# Designing a minibinder against Spo0E

The target was the sporulation protein Spo0E from Ammoniphilus.

Target sequence: MSLADSTHRSSVKLGLDALLEEICRLRSRLNEMSLEVGNLSNPSIVEISQQLDQKLNAYEQMKNKQAC

Starting binder sequence: MKKKKKSKREILLLFLILARMRYLRHIGILEGSEEAEEEIEKFLSMMDEEDRRKYEEFEEQAEEIFDKYLETKSYDELKKKIKRIAMDILEKD

The two are predicted to dock like this:
Amino acid sequence: MSLADSTHRSSVKLGLDALLEEICRLRSRLNEMSLEVGNLSNPSIVEISQQLDQKLNAYEQMKNKQAC
Amino acid sequence: MKKKKKSKREILLLFLILARMRYLRHIGILEGSEEAEEEIEKFLSMMDEEDRRKYEEFEEQAEEIFDKYLETKSYDELKKKIKRIAMDILEKD
């Protein structure tokens, strides 16, 4: 528990929380559409999957910056 | 005999969806999520018995690289490796 950059830490935490919310939202939306439509090659499903991957990359980069 | 209700492309996409959900669980985002567990079972039910056996083989290999991925690789590199494993397994047919 480090309080050295209280303002900075709050900003980063909000960014990680926002990314987590986006990741969970995109996952739920992707899975709902995939199960409902049944055609996994649907362009909308592909687009959501790409957005999810982008958020996962951003999340891992931000998390790695904090952990190491 | 074989039950091929879905194309190899669709089964590949199912493998990748399932692998992403398991990765999210692995890194703690979906840990303990009952909703995610139910979604996984629904995706698994979209595959016949033959494809499910291939998925079990795929899942075992994918889980091995999840552990190694904590060492410093990007999610993009993980996805590429997972896709290759899935394609190799599905092409054994």
């Amino acid at each position: 528990m480090s309080l050295a950059d209280s303002t900075h830490r709050s900003s980063v935490k909000l960014g990680l929380d926002a990314l987590l919310e986006e990741i969970c939202r995109l996952r739920s939306r992707l899975n709902e559409m995939s199960l409902e439509v049944g055609n996994l090659s649907n362009p909308s499903i592909v687009e959501i999957s790409q957005q999810l991957d982008q958020k996962l990359n951003a999340y891992e980069q931000m998390k790695n910056k904090q952990a190491c | 005999m074989k039950k091929k209700k879905k194309s190899k492309r669709e089964i590949l996409l199912l493998f990748l969806i399932l692998a992403r959900m398991r990765y999210l669980r692995h890194i703690g985002i979906l840990e303990g999520s009952e909703e995610a567990e139910e979604e996984i079972e629904k995706f698994l039910s979209m595959m016949d018995e033959e494809d499910r056996r291939k998925y079990e083989e795929f899942e075992e290999q994918a889980e091995e690289i999840f552990d190694k991925y904590l060492e410093t690789k990007s999610y993009d590199e993980l996805k590429k490796k997972i896709k290759r494993i899935a394609m190799d397994i599905l092409e054994k047919d």

All structures and effects on binding described here are computational estimates, and none has been tested by experiment.

## Helix 1 and the target's Leu40 loop

The first mutant changed Leu13 to Asn in the binder's helix 1, and the model suggested that affinity stayed about where it was. Leu13 had rested against Leu40, a loop residue of the target. The polar Asn hydrogen-bonded to that residue's backbone instead, while the binder's Glu10 and Met46 picked up contacts with Leu40. These gains probably offset the lost hydrophobic packing. The starting design remained the incumbent, the best design so far and the parent of the next mutant.

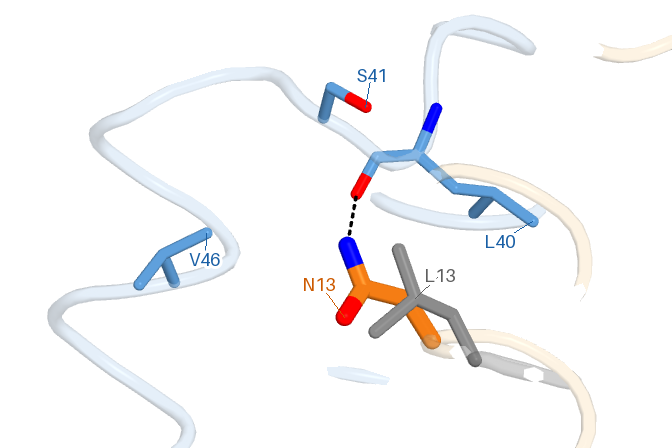
Binder Leu13 to Asn beside target Leu40, Ser41 and Val46, with the old side chain in gray, the new one in orange and the target's residues in blue. Each close-up shows one of several predicted models, with close polar atoms joined by dashes; the discussion ignores those that don't recur across predictions.

Changing Glu10 to Met and Leu14 to Phe in helix 1, with Lys42 to Gln in helix 2, produced looser predicted binding than the incumbent's. Glu10 had grazed the target's Gly38, Asn39 and Leu40, while Leu14 had packed against target Leu40 and Lys42 against target Leu35. The mutant could not be placed reliably, so its contacts were unknown. A rigid Phe ring might have fitted poorly where Leu had sat, but any of the changes could have been responsible, and none was kept.

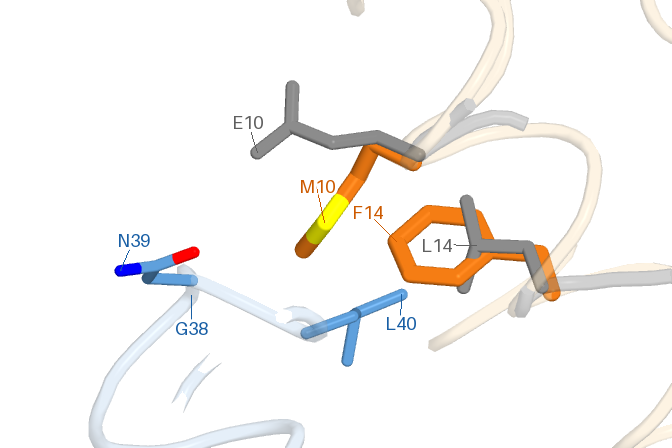
Binder Glu10 to Met and Leu14 to Phe near target Gly38, Asn39 and Leu40, with the mutant laid onto the earlier design's pose.

## Helix 1 and the surface around target Asp53

The next mutant combined Arg20 to Tyr with Tyr23 to Leu, and the predicted verdict was a severely impaired binder. Arg20 had formed a salt bridge with the target's Asp53, hydrogen-bonded to its Ser49 and lain against its Leu52 and Leu56. Arginine suits such a mixed surface because it carries a charged tip on a long, partly nonpolar stem. Tyr23 had only brushed target Glu60. No dependable binding arrangement emerged for the mutant, which was discarded. Losing Arg20 was the likelier cause, since Tyr cannot supply its positive charge.

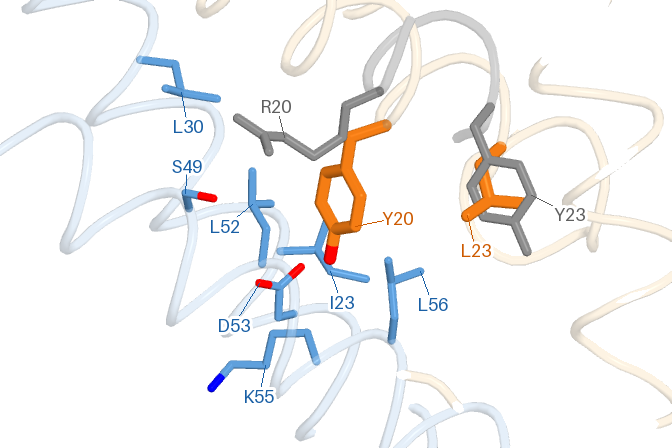
Binder Arg20 to Tyr and Tyr23 to Leu, with target residues including Ser49, Leu52, Asp53 and Leu56.

With Arg20 to Ile and Ile27 to Tyr, the binder was predicted to engage the target far less strongly than the incumbent did. Ile27 had made only glancing contact with the target's Tyr59 and Lys63, and the mutant's position on the target was again uncertain. Ile at position 20 could offer nonpolar surface, but neither a salt bridge nor a side-chain hydrogen bond. Both mutants lacking Arg20 thus pointed to its importance, although neither isolated it. The incumbent stayed.

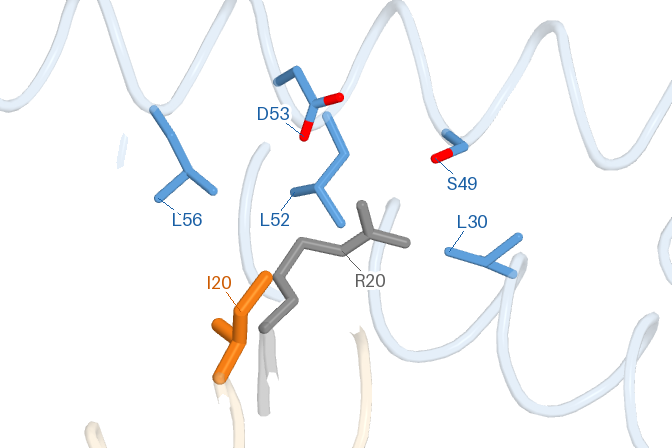
Binder Arg20 to Ile near target Ser49, Leu52, Asp53 and Leu56, with the mutant laid onto the earlier design's pose.

## The two ends of helix 1

Changing Leu13 to Arg left predicted binding essentially unchanged. Arg preserved the packing against target Leu40 and added a hydrogen bond to its backbone, and the binder's Glu10 also settled against Leu40. Since Leu, Asn and Arg all performed similarly, position 13 appeared tolerant, and an extra hydrogen bond there brought no evident benefit. Leu13 was retained.

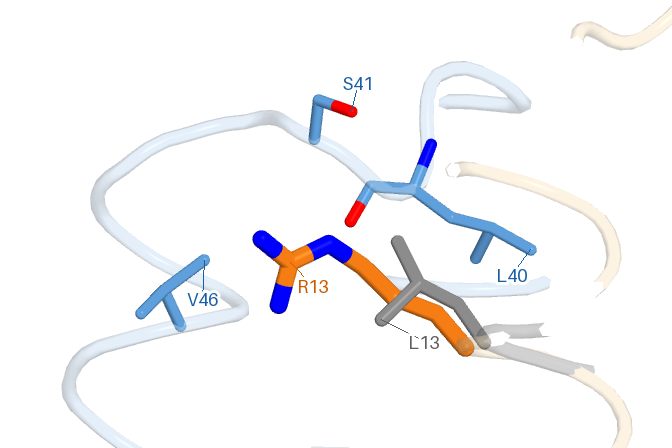
Binder Leu13 to Arg beside target Leu40, Ser41 and Val46.

For Ile27 to Thr, at the far end of the helix, the model indicated much the same affinity as before. The smaller, more polar Thr gave up Ile's faint contacts with target Tyr59 and Lys63 and formed no lasting ones of its own. Those marginal contacts had presumably contributed little, and the change was not adopted.

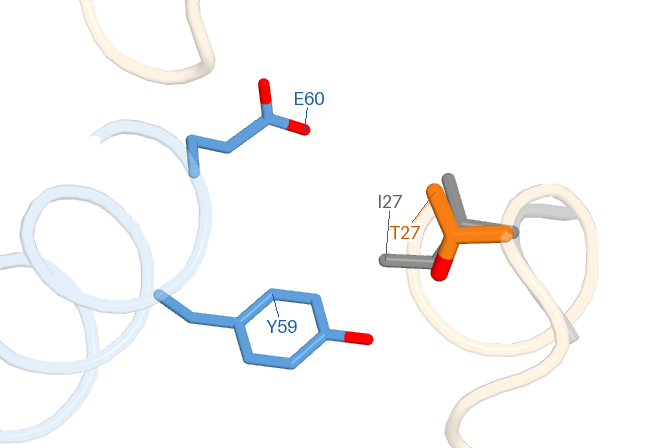
Binder Ile27 to Thr near target Tyr59 and Glu60.

## Contacts from helices 1, 2 and 4

Glu10 to Gln in helix 1, together with Asp76 to Ser and Lys79 to Arg in helix 4, gave tighter predicted binding than the incumbent. Where Glu10 had merely skimmed the target, Gln10 hydrogen-bonded to its Asn39; an amide can donate hydrogen bonds as well as accept them. Ser76 lost the hydrogen bonds that Asp76 had made with target Asn57, and Arg79 kept Lys79's packing and salt bridge with target Asp53.

Removing two negative charges might also have helped, particularly near the acidic Asp53, but no single change could be credited. This mutant became the incumbent, carrying all three forward.

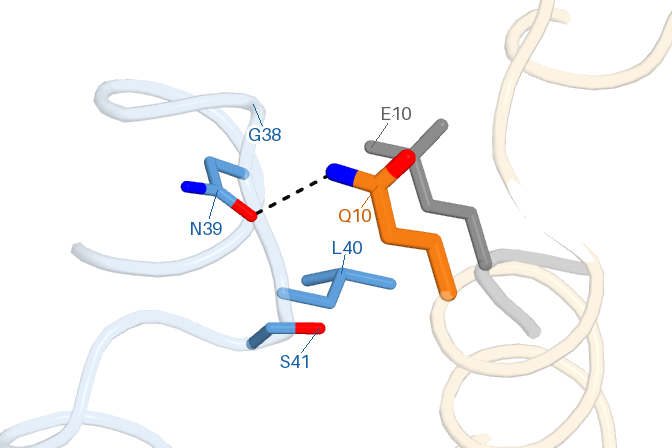
Binder Glu10 to Gln beside target Gly38, Asn39, Leu40 and Ser41.

The following mutant paired Leu30 to Ile, in the binder's loop after helix 1, with Ile40 to Lys in its helix 2, and was judged an improved binder in the prediction. Ile30 lay against target Arg27 just as Leu had, and the binder's position 40 had no persistent target contact before or after.

The differences appeared elsewhere. The binder's Lys6 and Gln10 now packed against target Leu40 while Leu13 ceased to, and Gln10 moved its hydrogen bond from target Asn39 to Ser41. A subtle shift in how the binder sat was plausible, although contacts at the changed positions did not explain the gain. Both changes passed into the new incumbent.

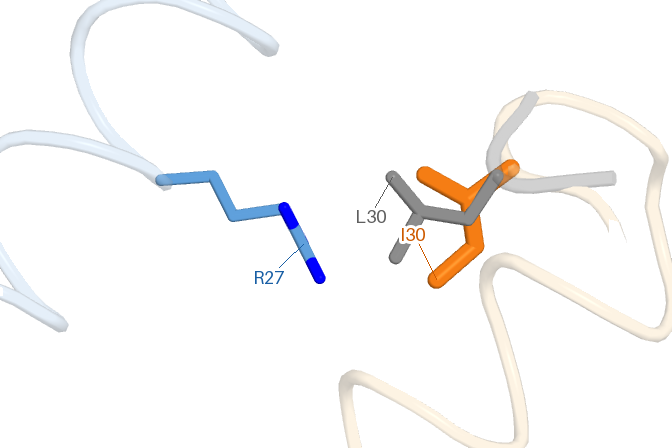
Binder Leu30 to Ile beside target Arg27.

The mutant with Leu14 to Trp and Phe43 to Trp was expected to bind far less strongly than the incumbent. Trp14 still packed against target Leu40. In helix 2, however, Phe43 had lain across the target's Asn31, Ser34 and Leu35, and Trp43 retained only Ser34. The binder's Met46 also lost contact with target Leu35, and new contacts between binder Arg20 and target Ser49 did not compensate. The bulky indole rings probably disturbed a close fit, most visibly at position 43, though they were not tried separately. Neither was kept.

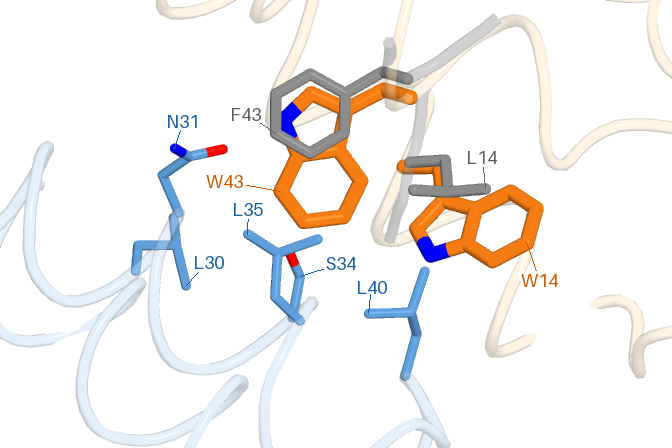
Binder Phe43 to Trp and Leu14 to Trp, with target Leu30, Asn31, Ser34, Leu35 and Leu40.

## The surface facing target Arg27

Met21 to Trp, in helix 1, made no appreciable difference to predicted binding. Met had scarcely reached the target's Arg27, and Trp did no more. An aromatic ring can stack against arginine's charged group, but the extra bulk produced no close contact here, so the incumbent stood.

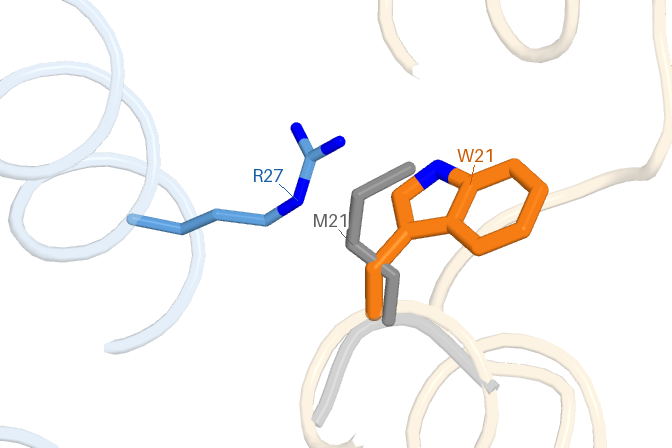
Binder Met21 to Trp near target Arg27.

The model suggested that Met21 to Asn raised affinity above the incumbent's. Asn21 turned the slight contact with target Arg27 into a hydrogen bond, and the binder's neighboring Arg20 gained packing against target Ser49. Arginine's side chain is a hydrogen-bond donor, and Asn offers an oxygen to accept from it, which Met and Trp side chains lack. Polar complementarity therefore seemed to matter more than size at this position. This mutant took over as the incumbent.

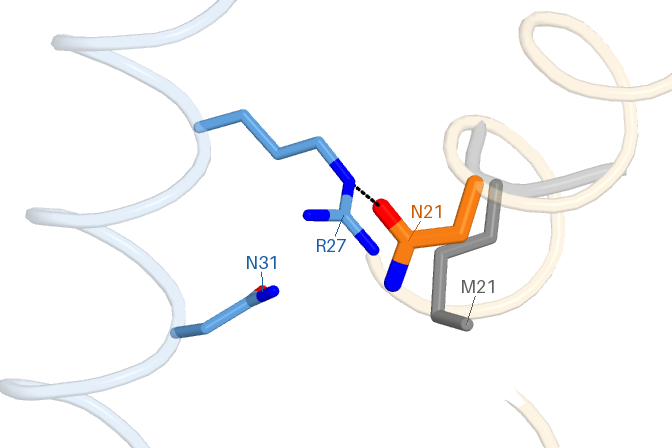
Binder Met21 to Asn, with target Arg27 and Asn31.

## The N-terminal segment and the face of helix 1

Lys4 to Tyr, in the binder's N-terminal loop, yielded predicted binding equivalent to the incumbent's. Neither side chain held a stable contact with the target, so the aromatic ring apparently had nothing to settle on. The change was set aside.

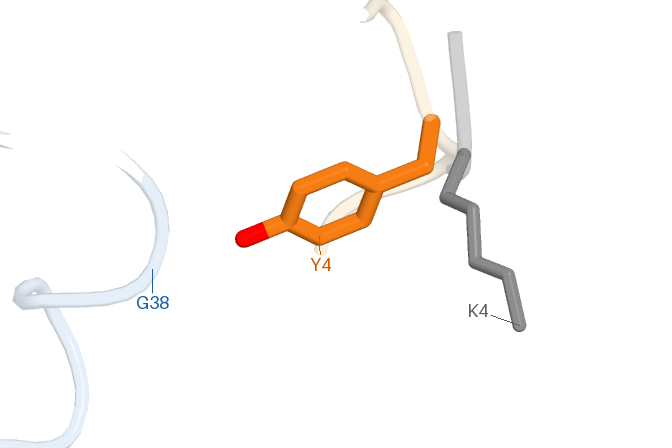
Binder Lys4 to Tyr near target Gly38.

A mutant carrying Lys6 to Leu, Leu24 to Met and Lys42 to Ala came out as a comparable binder in the calculations. Leu6, in the N-terminal loop, added target Val37 to the existing contact with Leu40. Met24, in helix 1, kept target Leu56 and also reached Arg27, while Ala42 still touched target Leu35 despite its small size. The binder's Leu13 gained contact with target Ile45, and its Met46 traded target Leu40 for Val37. Broader nonpolar contact thus brought no net gain, perhaps because small benefits and costs canceled. The incumbent was unchanged.

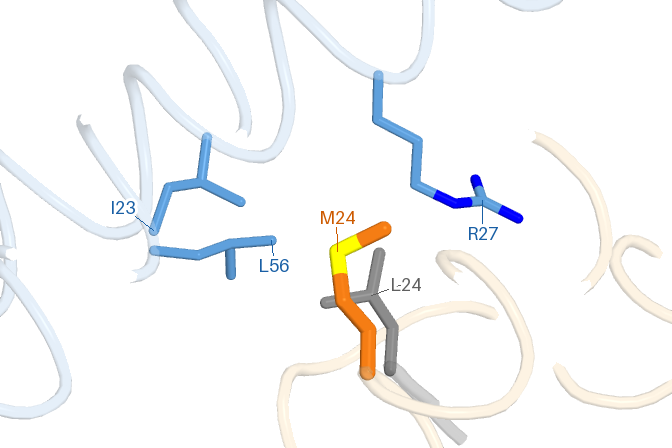
Binder Leu24 to Met among target Ile23, Arg27 and Leu56.

Combining Lys4 to Tyr with Leu24 to Met gave a binder predicted to engage the target about as strongly as the incumbent did. Tyr4 again found no steady partner. The flexible Met24 spanned the target's Arg27, Leu52 and Leu56, whereas Leu had packed only against Leu56. Because Lys4 to Tyr had been neutral alone, Leu and Met appeared roughly interchangeable at position 24. Neither change was carried forward.

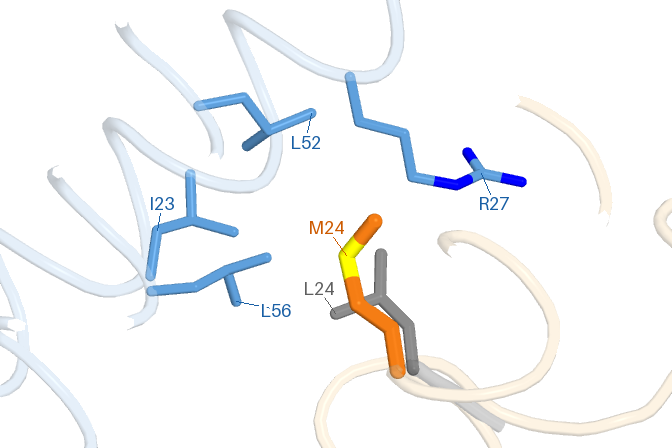
Binder Leu24 to Met, with target Ile23, Arg27, Leu52 and Leu56.

Lys4 to Tyr, joined by Ile11 to Ala in helix 1 and Ser33 to Glu in the following loop, weakened predicted binding. Tyr4 now brushed target Gly38 and Leu40, while positions 11 and 33 remained without steady target contacts. The binder's Arg9 and Gln10 gained hydrogen bonds around the target's Leu40 loop. However, binder Lys6 lost its packing on target Leu40, Ile17 its packing on target Leu30, and Asn21 its hydrogen bond to target Arg27.

Since Tyr4 had been tolerated before, the other changes were the likelier culprits, possibly by altering the binder's own packing or loop shape. The mutant was dropped.

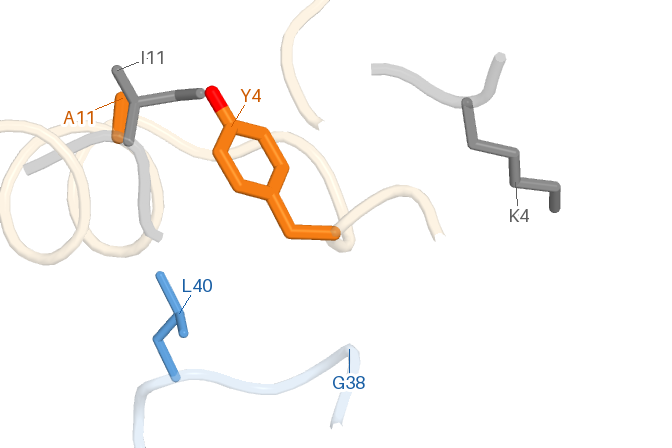
Binder Lys4 to Tyr and Ile11 to Ala, with target Gly38 and Leu40 and the old binder laid onto the new pose.

According to the model, Ile17 to Val in helix 1 left affinity lower than before. Val still packed against target Leu30, but the binder's Arg20 lost its packing against target Ser49. Val is one methylene group smaller than Ile and may have filled the space less snugly, although the contacts gave only a partial explanation. Ile17 was retained.

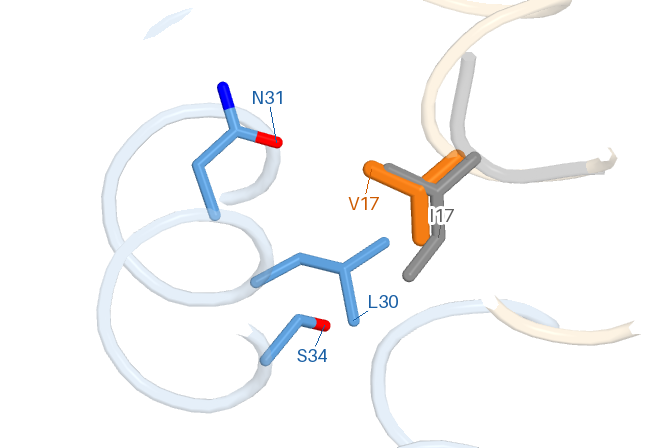
Binder Ile17 to Val beside target Leu30, Asn31 and Ser34.

## The assembled interface

The best design overall was the one completed by Met21 to Asn. It also carried Glu10 to Gln, Leu30 to Ile, Ile40 to Lys, Asp76 to Ser and Lys79 to Arg. Its interface was modeled with confidence, and its predicted binding was far better than the starting design's.

Final binder sequence: MKKKKKSKRQILLLFLILARNRYLRHIGIIEGSEEAEEEKEKFLSMMDEEDRRKYEEFEEQAEEIFDKYLETKSYSELRKKIKRIAMDILEKD

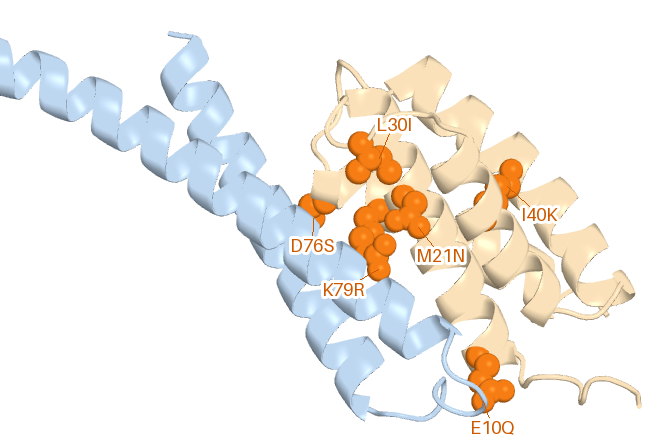
The whole final complex, with the target in pale blue, the binder in pale orange and the side chains that differ from the start as orange spheres.

## What the predictions favored against Spo0E

Around the target's Asp53, the predictions favored positively charged partners: binder Arg20, which also reached target Ser49, Leu52 and Leu56, and Arg79, supported by a hydrogen bond from Tyr75. Around the target's Arg27, they favored oxygen-bearing side chains, with Asn21 accepting a hydrogen bond and binder Glu39 forming a salt bridge. Of the adopted changes, only Asn21 had its benefit shown in isolation.

The nonpolar surfaces were best served by moderately sized side chains. Binder Leu14, Phe43 and Met46 covered the target's Leu35 and Leu40, with Lys6 and Gln10 alongside the Leu40 loop. Binder Ile17 met target Leu30, Leu or Met at position 24 met target Leu56, and Ile29 rested against target Leu20 and Tyr59.

The predictions argued against shortening Ile17 and, with less certainty because other changes came along, against replacing Arg20 or putting larger aromatic rings at positions 14 and 43. The lone substitutions at binder positions 4, 13 and 27 made little difference, and added contacts alone were no assurance of tighter predicted binding.